Scientist: What surface does this minibinder cover on its target, a bacterial nucleic acid-binding protein containing a PIN domain?

The target sequence is: MREIIAVADSGPLICLSKIDQLELLPALFAKILVPPEVWREVTVRGRLHPGADKVSQATWIIIQEPDPQLVKPLSILADAGEAQAIALAQTLEGCTVLLDDSRARKIAERLGIKQIGTVGLLLRAKRRGLIERIRPHIEALIENGIYIRKELIEAVLKEAGETE

The starting binder is: SSLASLMTAEATRQTIMAMIREALEDNARGENPPPRADARFGDLDQLTEAQMLRLLRQLQDLLAETRRLIREERARIRASNQ

Predicted starting complex, target first:
Amino acid sequence: MREIIAVADSGPLICLSKIDQLELLPALFAKILVPPEVWREVTVRGRLHPGADKVSQATWIIIQEPDPQLVKPLSILADAGEAQAIALAQTLEGCTVLLDDSRARKIAERLGIKQIGTVGLLLRAKRRGLIERIRPHIEALIENGIYIRKELIEAVLKEAGETE
Amino acid sequence: SSLASLMTAEATRQTIMAMIREALEDNARGENPPPRADARFGDLDQLTEAQMLRLLRQLQDLLAETRRLIREERARIRASNQ
């Protein structure tokens, strides 16, 4: 069963676009919301980035402004995109926020907001039959300069049944 | 909705203050992990005690402002109910 709403931060959008797997998002979620600061980070500030065109052309992305009163306290600990994504998620039922930064994920967890990172999205995609293996995608992320902790790689490959 | 948003903002500020207070307690016991080269300003385990105390003051000021706005919004609702 497909989850209903995802609110995306820049990290997962950039990572998935770099490995040509951005289309996993509309396959996994019914709606993909992106706050304006995240949209600007990916499509304007990241224009020279190899996936920026794909994100800007994604017709299934809905740009939605968070409530500024909810953003204010989050901006003390989180960057602008993260604060907007978490704030937007606070107003939505059944929402998952897509976050890669470990600090931002801790904030979302403490606020009771479901969250998932890029590597977790790959694992979920495999479990849903959208991809056959996650290892080639993890390797593609690394080849594109994305740092992933060795312990996380080992854990997710084990959970996916892709050891050795 | 305005009142609901303000109350959510109040709770969020309290949660973030609790996270900073926990980091201060962990720092006093030497339980924080070592700094990483890619640490950012918002990463609690990379902040000094002085920086954490400054953030708590900022959050306290924001909390007081939020509570004032909540009182104002409640008063506005009562006046409209006459």

Colleague: It covers a mostly helical patch, where the target's Leu70, Pro73, Leu74, Ile76, Leu77, Ile107 and Leu111 lie among polar and charged residues. The binder's first helix runs across it, with the loop and second helix alongside. All structures and outcomes here are computed, and none is measured.

Scientist: The first trial changes the binder's threonine 12 to valine and threonine 15 to glutamine. Does it attach better than before?

Colleague: No, it is predicted to attach far less well, so the start remains the current lead. The binder's Thr12 rests against the target's Pro73, Leu74 and Leu111 and hydrogen-bonds to Gln90, while its Thr15 meets the target's Arg110 and Leu111. The variant cannot be placed reliably. Valine lacks the hydroxyl for that bond, and the longer glutamine may fit poorly, but the two effects cannot be separated.

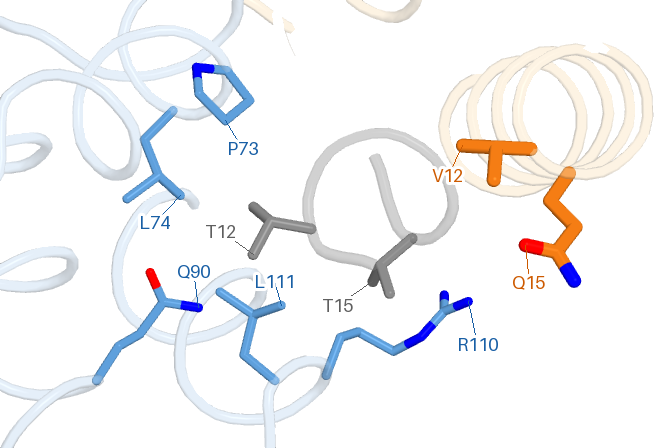
Threonine 12 to valine and threonine 15 to glutamine, overlaid on the earlier pose, with old side chains gray, new ones orange, and target Pro73, Leu74, Gln90, Arg110 and Leu111 blue. Only one of the repeated predictions is pictured each time, with dashes for its possible hydrogen bonds; the description keeps to bonds found in a majority of the models.

Scientist: Is the binder improved by alanine 18 to glutamine with methionine 19 to histidine?

Colleague: It appears not; predicted binding worsens greatly, and both are dropped. The binder's Ala18 only grazes target Arg110, whereas its Met19 lies against target Lys106, Ile107 and Arg110. Again no dependable bound arrangement emerges. A stiff, polar histidine ring may suit those carbon-rich side chains less than flexible methionine does, though the glutamine could also contribute.

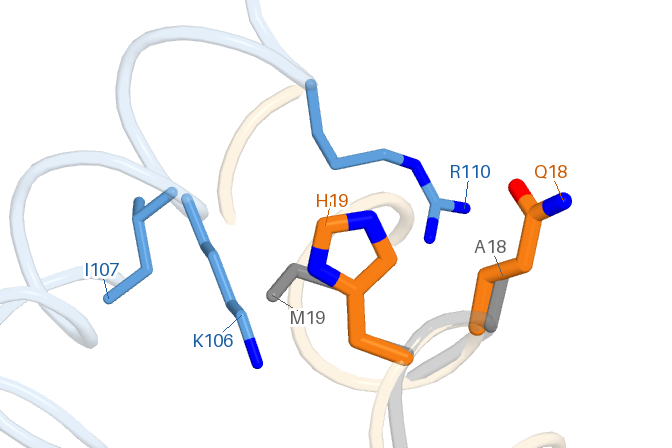
Methionine 19 to histidine and alanine 18 to glutamine, overlaid on the earlier pose beside target Lys106, Ile107 and Arg110.

Scientist: What is your best estimate for aspartate 26 to arginine: does it strengthen, weaken or preserve binding?

Colleague: It strengthens binding, by this estimate, and the variant becomes the current lead. The swap turns a negative charge on the first helix positive. Neither side chain makes lasting contact with the target, so the contacts do not explain the gain.

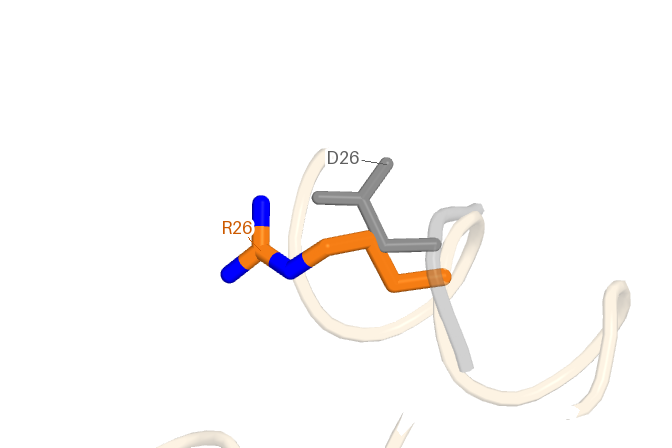
Aspartate 26 to arginine, with no target residue near enough to draw.

Scientist: Is alanine 9 to threonine likely to gain or lose affinity?

Colleague: It is predicted to lose affinity, so alanine stays. On the first helix, Ala9 brushes the target's Gln69, Leu70 and Pro73, and threonine brushes only the first two. The loss comes despite a salt bridge gained between binder Arg40 and target Asp79, and these contacts offer no clear reason for it.

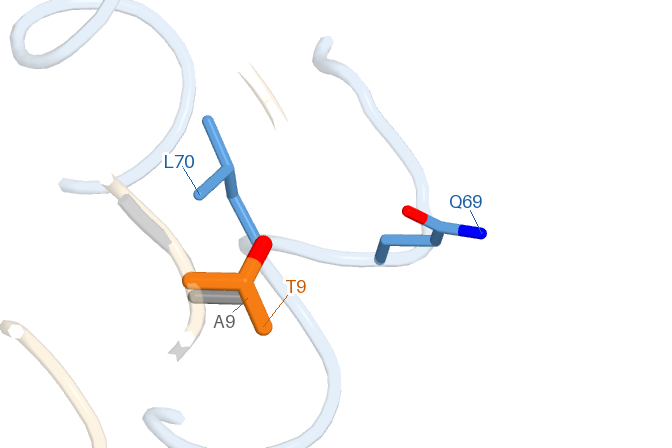
Alanine 9 to threonine, beside target Gln69 and Leu70.

Scientist: How would you sum up phenylalanine 41 to glutamine together with leucine 59 to alanine?

Colleague: Greatly enhanced binding is predicted, and both enter the current lead. In the binder's loop, Phe41 hardly reaches the target's Ile76 and Leu77. Glutamine settles against Ile76 and hydrogen-bonds to the target backbone at Ser75 and Ile76. On the second helix, shortening Leu59 gives up most of its contact with that same isoleucine.

The first helix adjusts too: its Arg13 bonds to the backbone of target Gln69, its Ile16 trades target Leu74 for Ile76, and its Leu6 leaves target Gln69. An amide pairing with exposed backbone is a plausible source of the gain, but neither swap is tested alone.

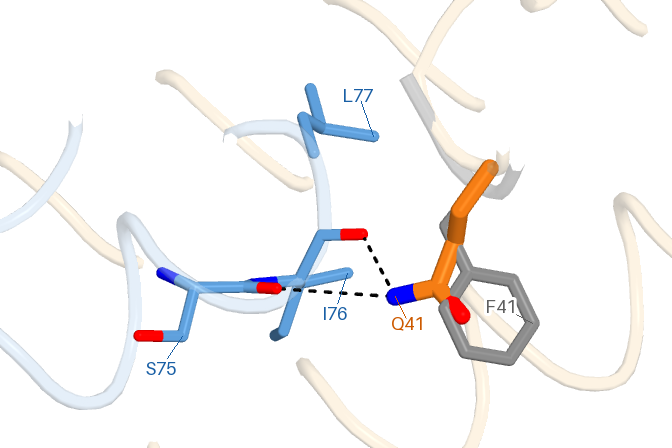
Phenylalanine 41 to glutamine, beside target Ser75, Ile76 and Leu77.

Scientist: Following glutamate 22 to aspartate, how does the binder compare with the current lead?

Colleague: It is expected to bind comparably, and the swap is not kept. Both acids form a salt bridge from the first helix to the target's Arg110, so the shorter one still reaches. The binder's Arg13 and Gln41 lose their backbone bonds to target Gln69 and Ser75, respectively, at no evident cost.

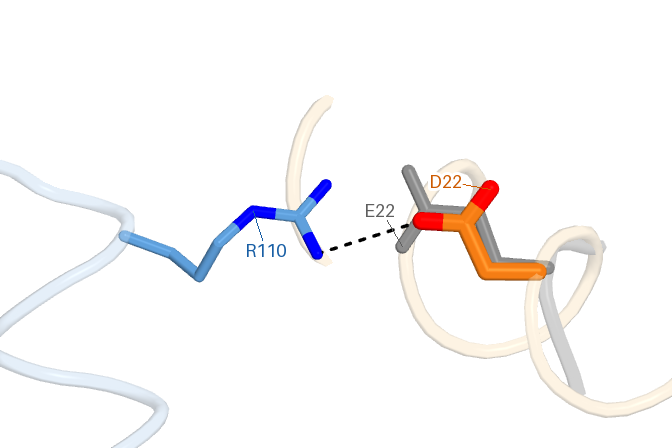
Glutamate 22 to aspartate, beside target Arg110.

Scientist: After leucine 69 to methionine, does the binder attach better?

Colleague: No, about as before in the prediction, so leucine stays. On the second helix, Leu69 skims the target's Gln69. Methionine makes fuller contact, and binder Arg13 gains a hydrogen bond to the same glutamine. Extra contact with this polar residue seems to count for little.

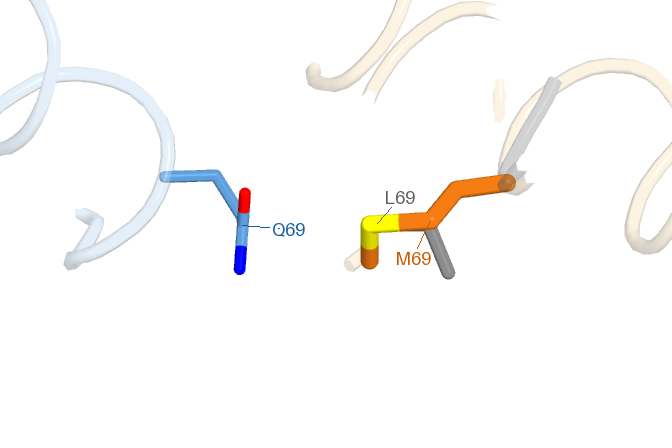
The binder's leucine 69 to methionine, beside target Gln69.

Scientist: Is the binder improved by serine 5 to isoleucine?

Colleague: It appears so; predicted binding improves, and this becomes the current lead. In the preceding lead, Ser5, near the start of the first helix, only lightly touches the target's Asp67 and Leu70. Isoleucine sits against both. Binder Leu6 also regains target Gln69, while binder Gln41 loses its bond to target Ser75. The larger nonpolar side chain probably helps by covering the target's leucine.

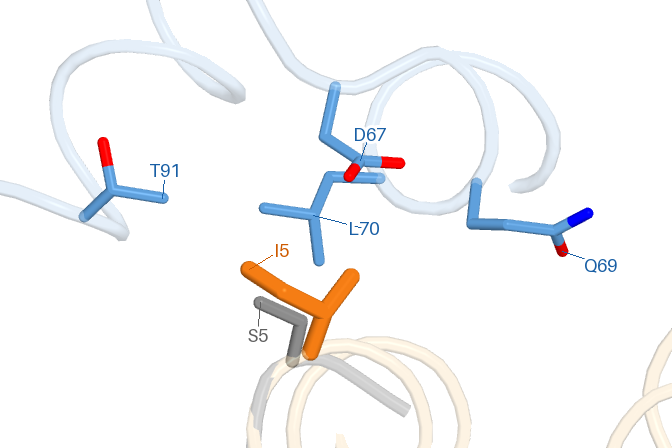
Serine 5 to isoleucine, beside target Asp67, Gln69, Leu70 and Thr91.

Scientist: Would you estimate that glutamine 41 to proline strengthens, weakens or preserves binding?

Colleague: It preserves binding, by this estimate, and glutamine stays. Proline gives up the loop's hydrogen bond and close contact with target Ile76, merely brushing Ile76 and Leu77. That cautions against crediting glutamine's bonds for the earlier gain. Proline might compensate by stiffening the loop, but the contacts cannot show that.

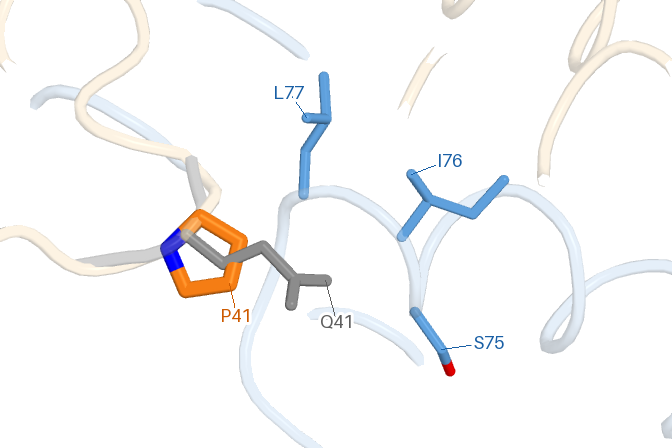
Glutamine 41 to proline, beside target Ser75, Ile76 and Leu77.

Scientist: Is threonine 15 to valine likely to gain or lose affinity?

Colleague: Likely neither; predicted affinity holds, and the lead is unchanged. From the first helix, threonine meets the target's Arg110 and Leu111, while the similarly shaped valine keeps only Leu111. This suggests that a small branched side chain suffices here, with or without a hydroxyl.

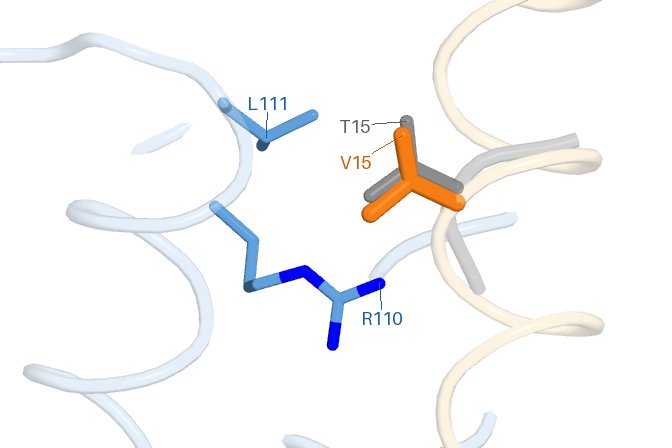
Threonine 15 to valine, beside target Arg110 and Leu111.

Scientist: What is the consequence of leucine 62 to arginine?

Colleague: Computed binding is essentially unaltered, and leucine stays. On the second helix, Leu62 leans on target Ile76, whereas arginine finds no stable partner. The binder's Leu55 also loses target Ile76, and its Leu6 loses target Gln69. The second helix's hold on that isoleucine therefore seems dispensable in this design.

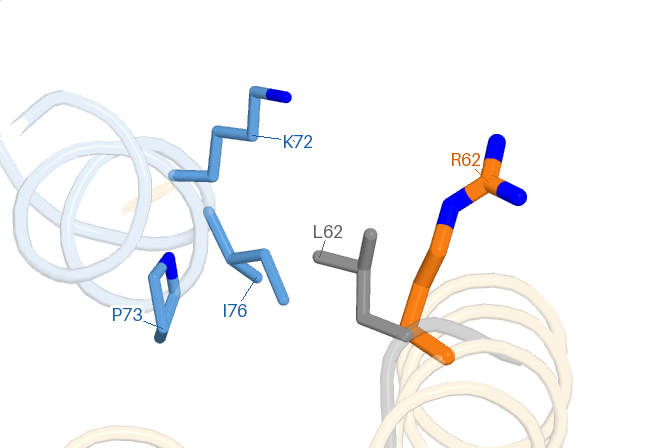
Leucine 62 to arginine, beside target Lys72, Pro73 and Ile76.

Scientist: Following alanine 9 to valine, how does the binder compare with the current lead?

Colleague: It is modelled as binding comparably, so alanine remains. Valine turns a glancing touch on target Pro73 into firm contact. However, binder Ile5 shifts from target Asp67 and Leu70 to Gln69, which binder Leu6 loses, so the changes may cancel. Since threonine is also branched, branching alone cannot explain its poorer result here.

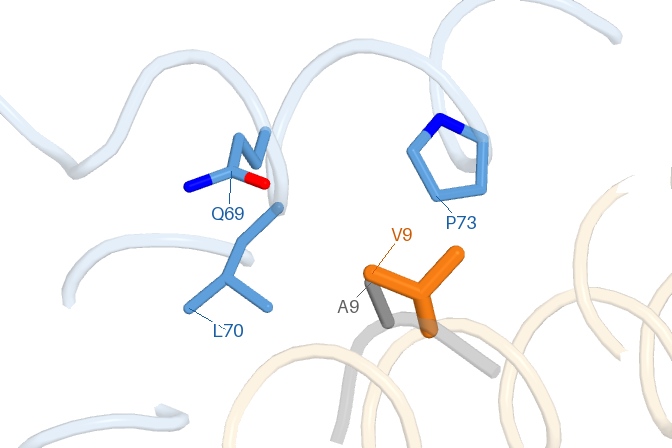
Alanine 9 to valine, beside target Gln69, Leu70 and Pro73.

Scientist: After isoleucine 5 to valine, does the binder attach better?

Colleague: No, it is predicted to attach about as before, and isoleucine is kept. Valine still covers the target's Asp67 and Leu70, and binder Met19 gains contact with target Lys106. Either branched nonpolar side chain seems to serve.

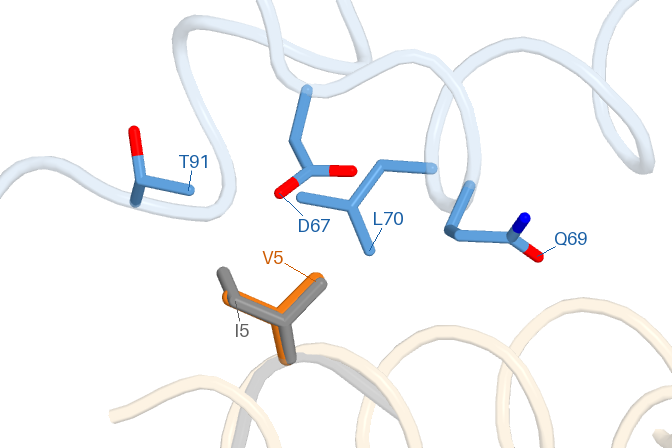
Isoleucine 5 to valine, beside target Asp67, Gln69, Leu70 and Thr91.

Scientist: Is the binder improved by isoleucine 16 to tyrosine with leucine 69 to proline?

Colleague: It appears not; predicted binding worsens, and neither is kept. On the first helix, Ile16 rests on the target's Ile76 and Leu77. Tyrosine adds target Leu74 and Ile107, plus a bond to the Leu74 backbone. Proline loses the faint touch on target Gln69, where binder Ile5 replaces binder Leu6. The binder's Met19 and Leu55 also lose target Leu77 and Ile76, respectively. The bulky ring may displace its neighbours, or proline may disrupt the second helix; this trial cannot say which.

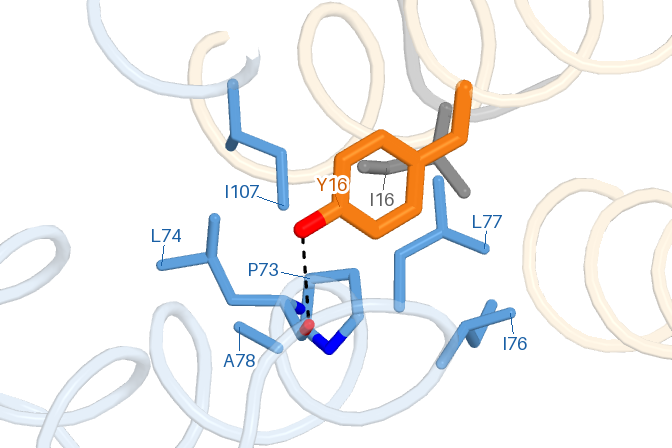
Isoleucine 16 to tyrosine, beside target Pro73, Leu74, Ile76, Leu77, Ala78 and Ile107.

Scientist: What is your estimate for arginine 13 to threonine?

Colleague: It strengthens binding, by this estimate, and joins the current lead. On the first helix, Arg13 lies against target Pro73, which threonine scarcely reaches. Binder Leu62 moves from target Ile76 onto Pro73. Removing a long, charged side chain may let the leucine cover that nonpolar ring.

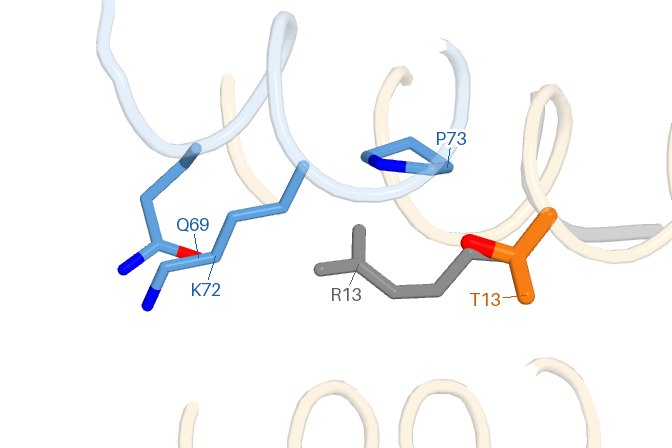
Arginine 13 to threonine, beside target Gln69, Lys72 and Pro73.

Scientist: Is glutamate 22 to alanine likely to gain or lose affinity?

Colleague: Likely neither; affinity is expected to hold, and glutamate stays. Alanine loses the salt bridge to target Arg110 and forms no steady contact in its place. With aspartate also tolerated, the bridge seems to add little, perhaps because water competes for both charges.

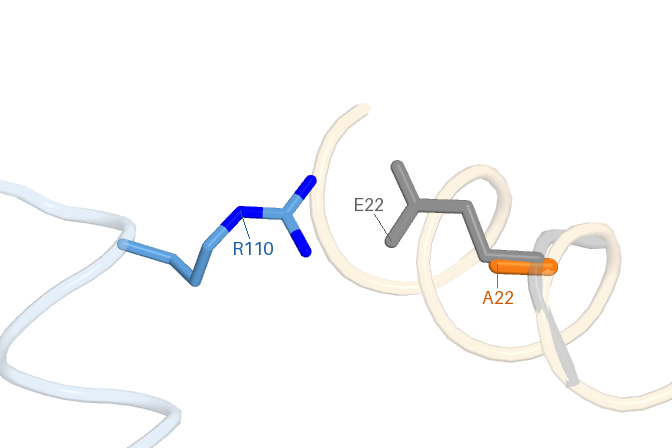
Glutamate 22 to alanine, beside target Arg110.

Scientist: Which design comes out best overall?

Colleague: The one carrying serine 5 to isoleucine, arginine 13 to threonine, aspartate 26 to arginine, phenylalanine 41 to glutamine and leucine 59 to alanine. It is predicted to bind far better than the start, with a confidently modelled interface.

Its sequence is: SSLAILMTAEATTQTIMAMIREALERNARGENPPPRADARQGDLDQLTEAQMLRLLRQAQDLLAETRRLIREERARIRASNQ

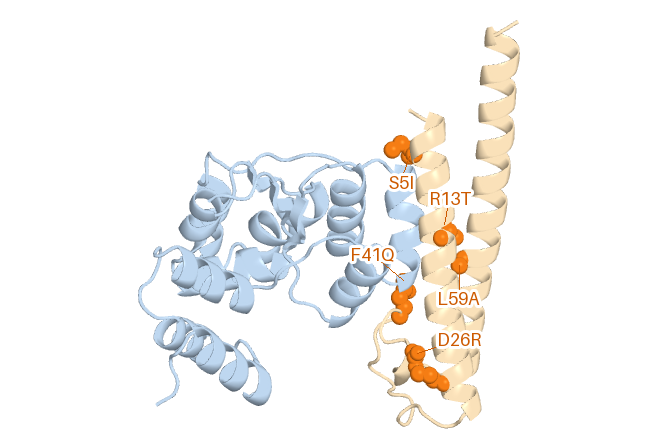
The whole final complex, with the target pale blue, the binder pale orange and side chains that differ from the start as orange spheres.

Scientist: So what does this target want from a binder?

Colleague: The predictions favor a largely nonpolar first helix face. Binder Ile16, Met19 and Ile20 gather around target Leu77, and binder Thr12 combines a close fit with a bond to target Gln90. They favor isoleucine or valine at binder position 5, alanine or valine at 9, threonine over arginine at 13, threonine or valine at 15, and, for unclear reasons, arginine over aspartate at 26.

In the loop, binder Arg40 pairs with target Asp101 and binder Leu44 covers target Leu77, though neither is varied. Glutamine or proline serves at binder position 41, alongside alanine at 59, while 22 and 62 tolerate the swaps tried.

The predictions disfavor threonine at binder position 9 and three pairs: valine 12 with glutamine 15, glutamine 18 with histidine 19, and tyrosine 16 with proline 69. Overall, they favor preserving the close fit at the middle of the first helix and seeking gains around it.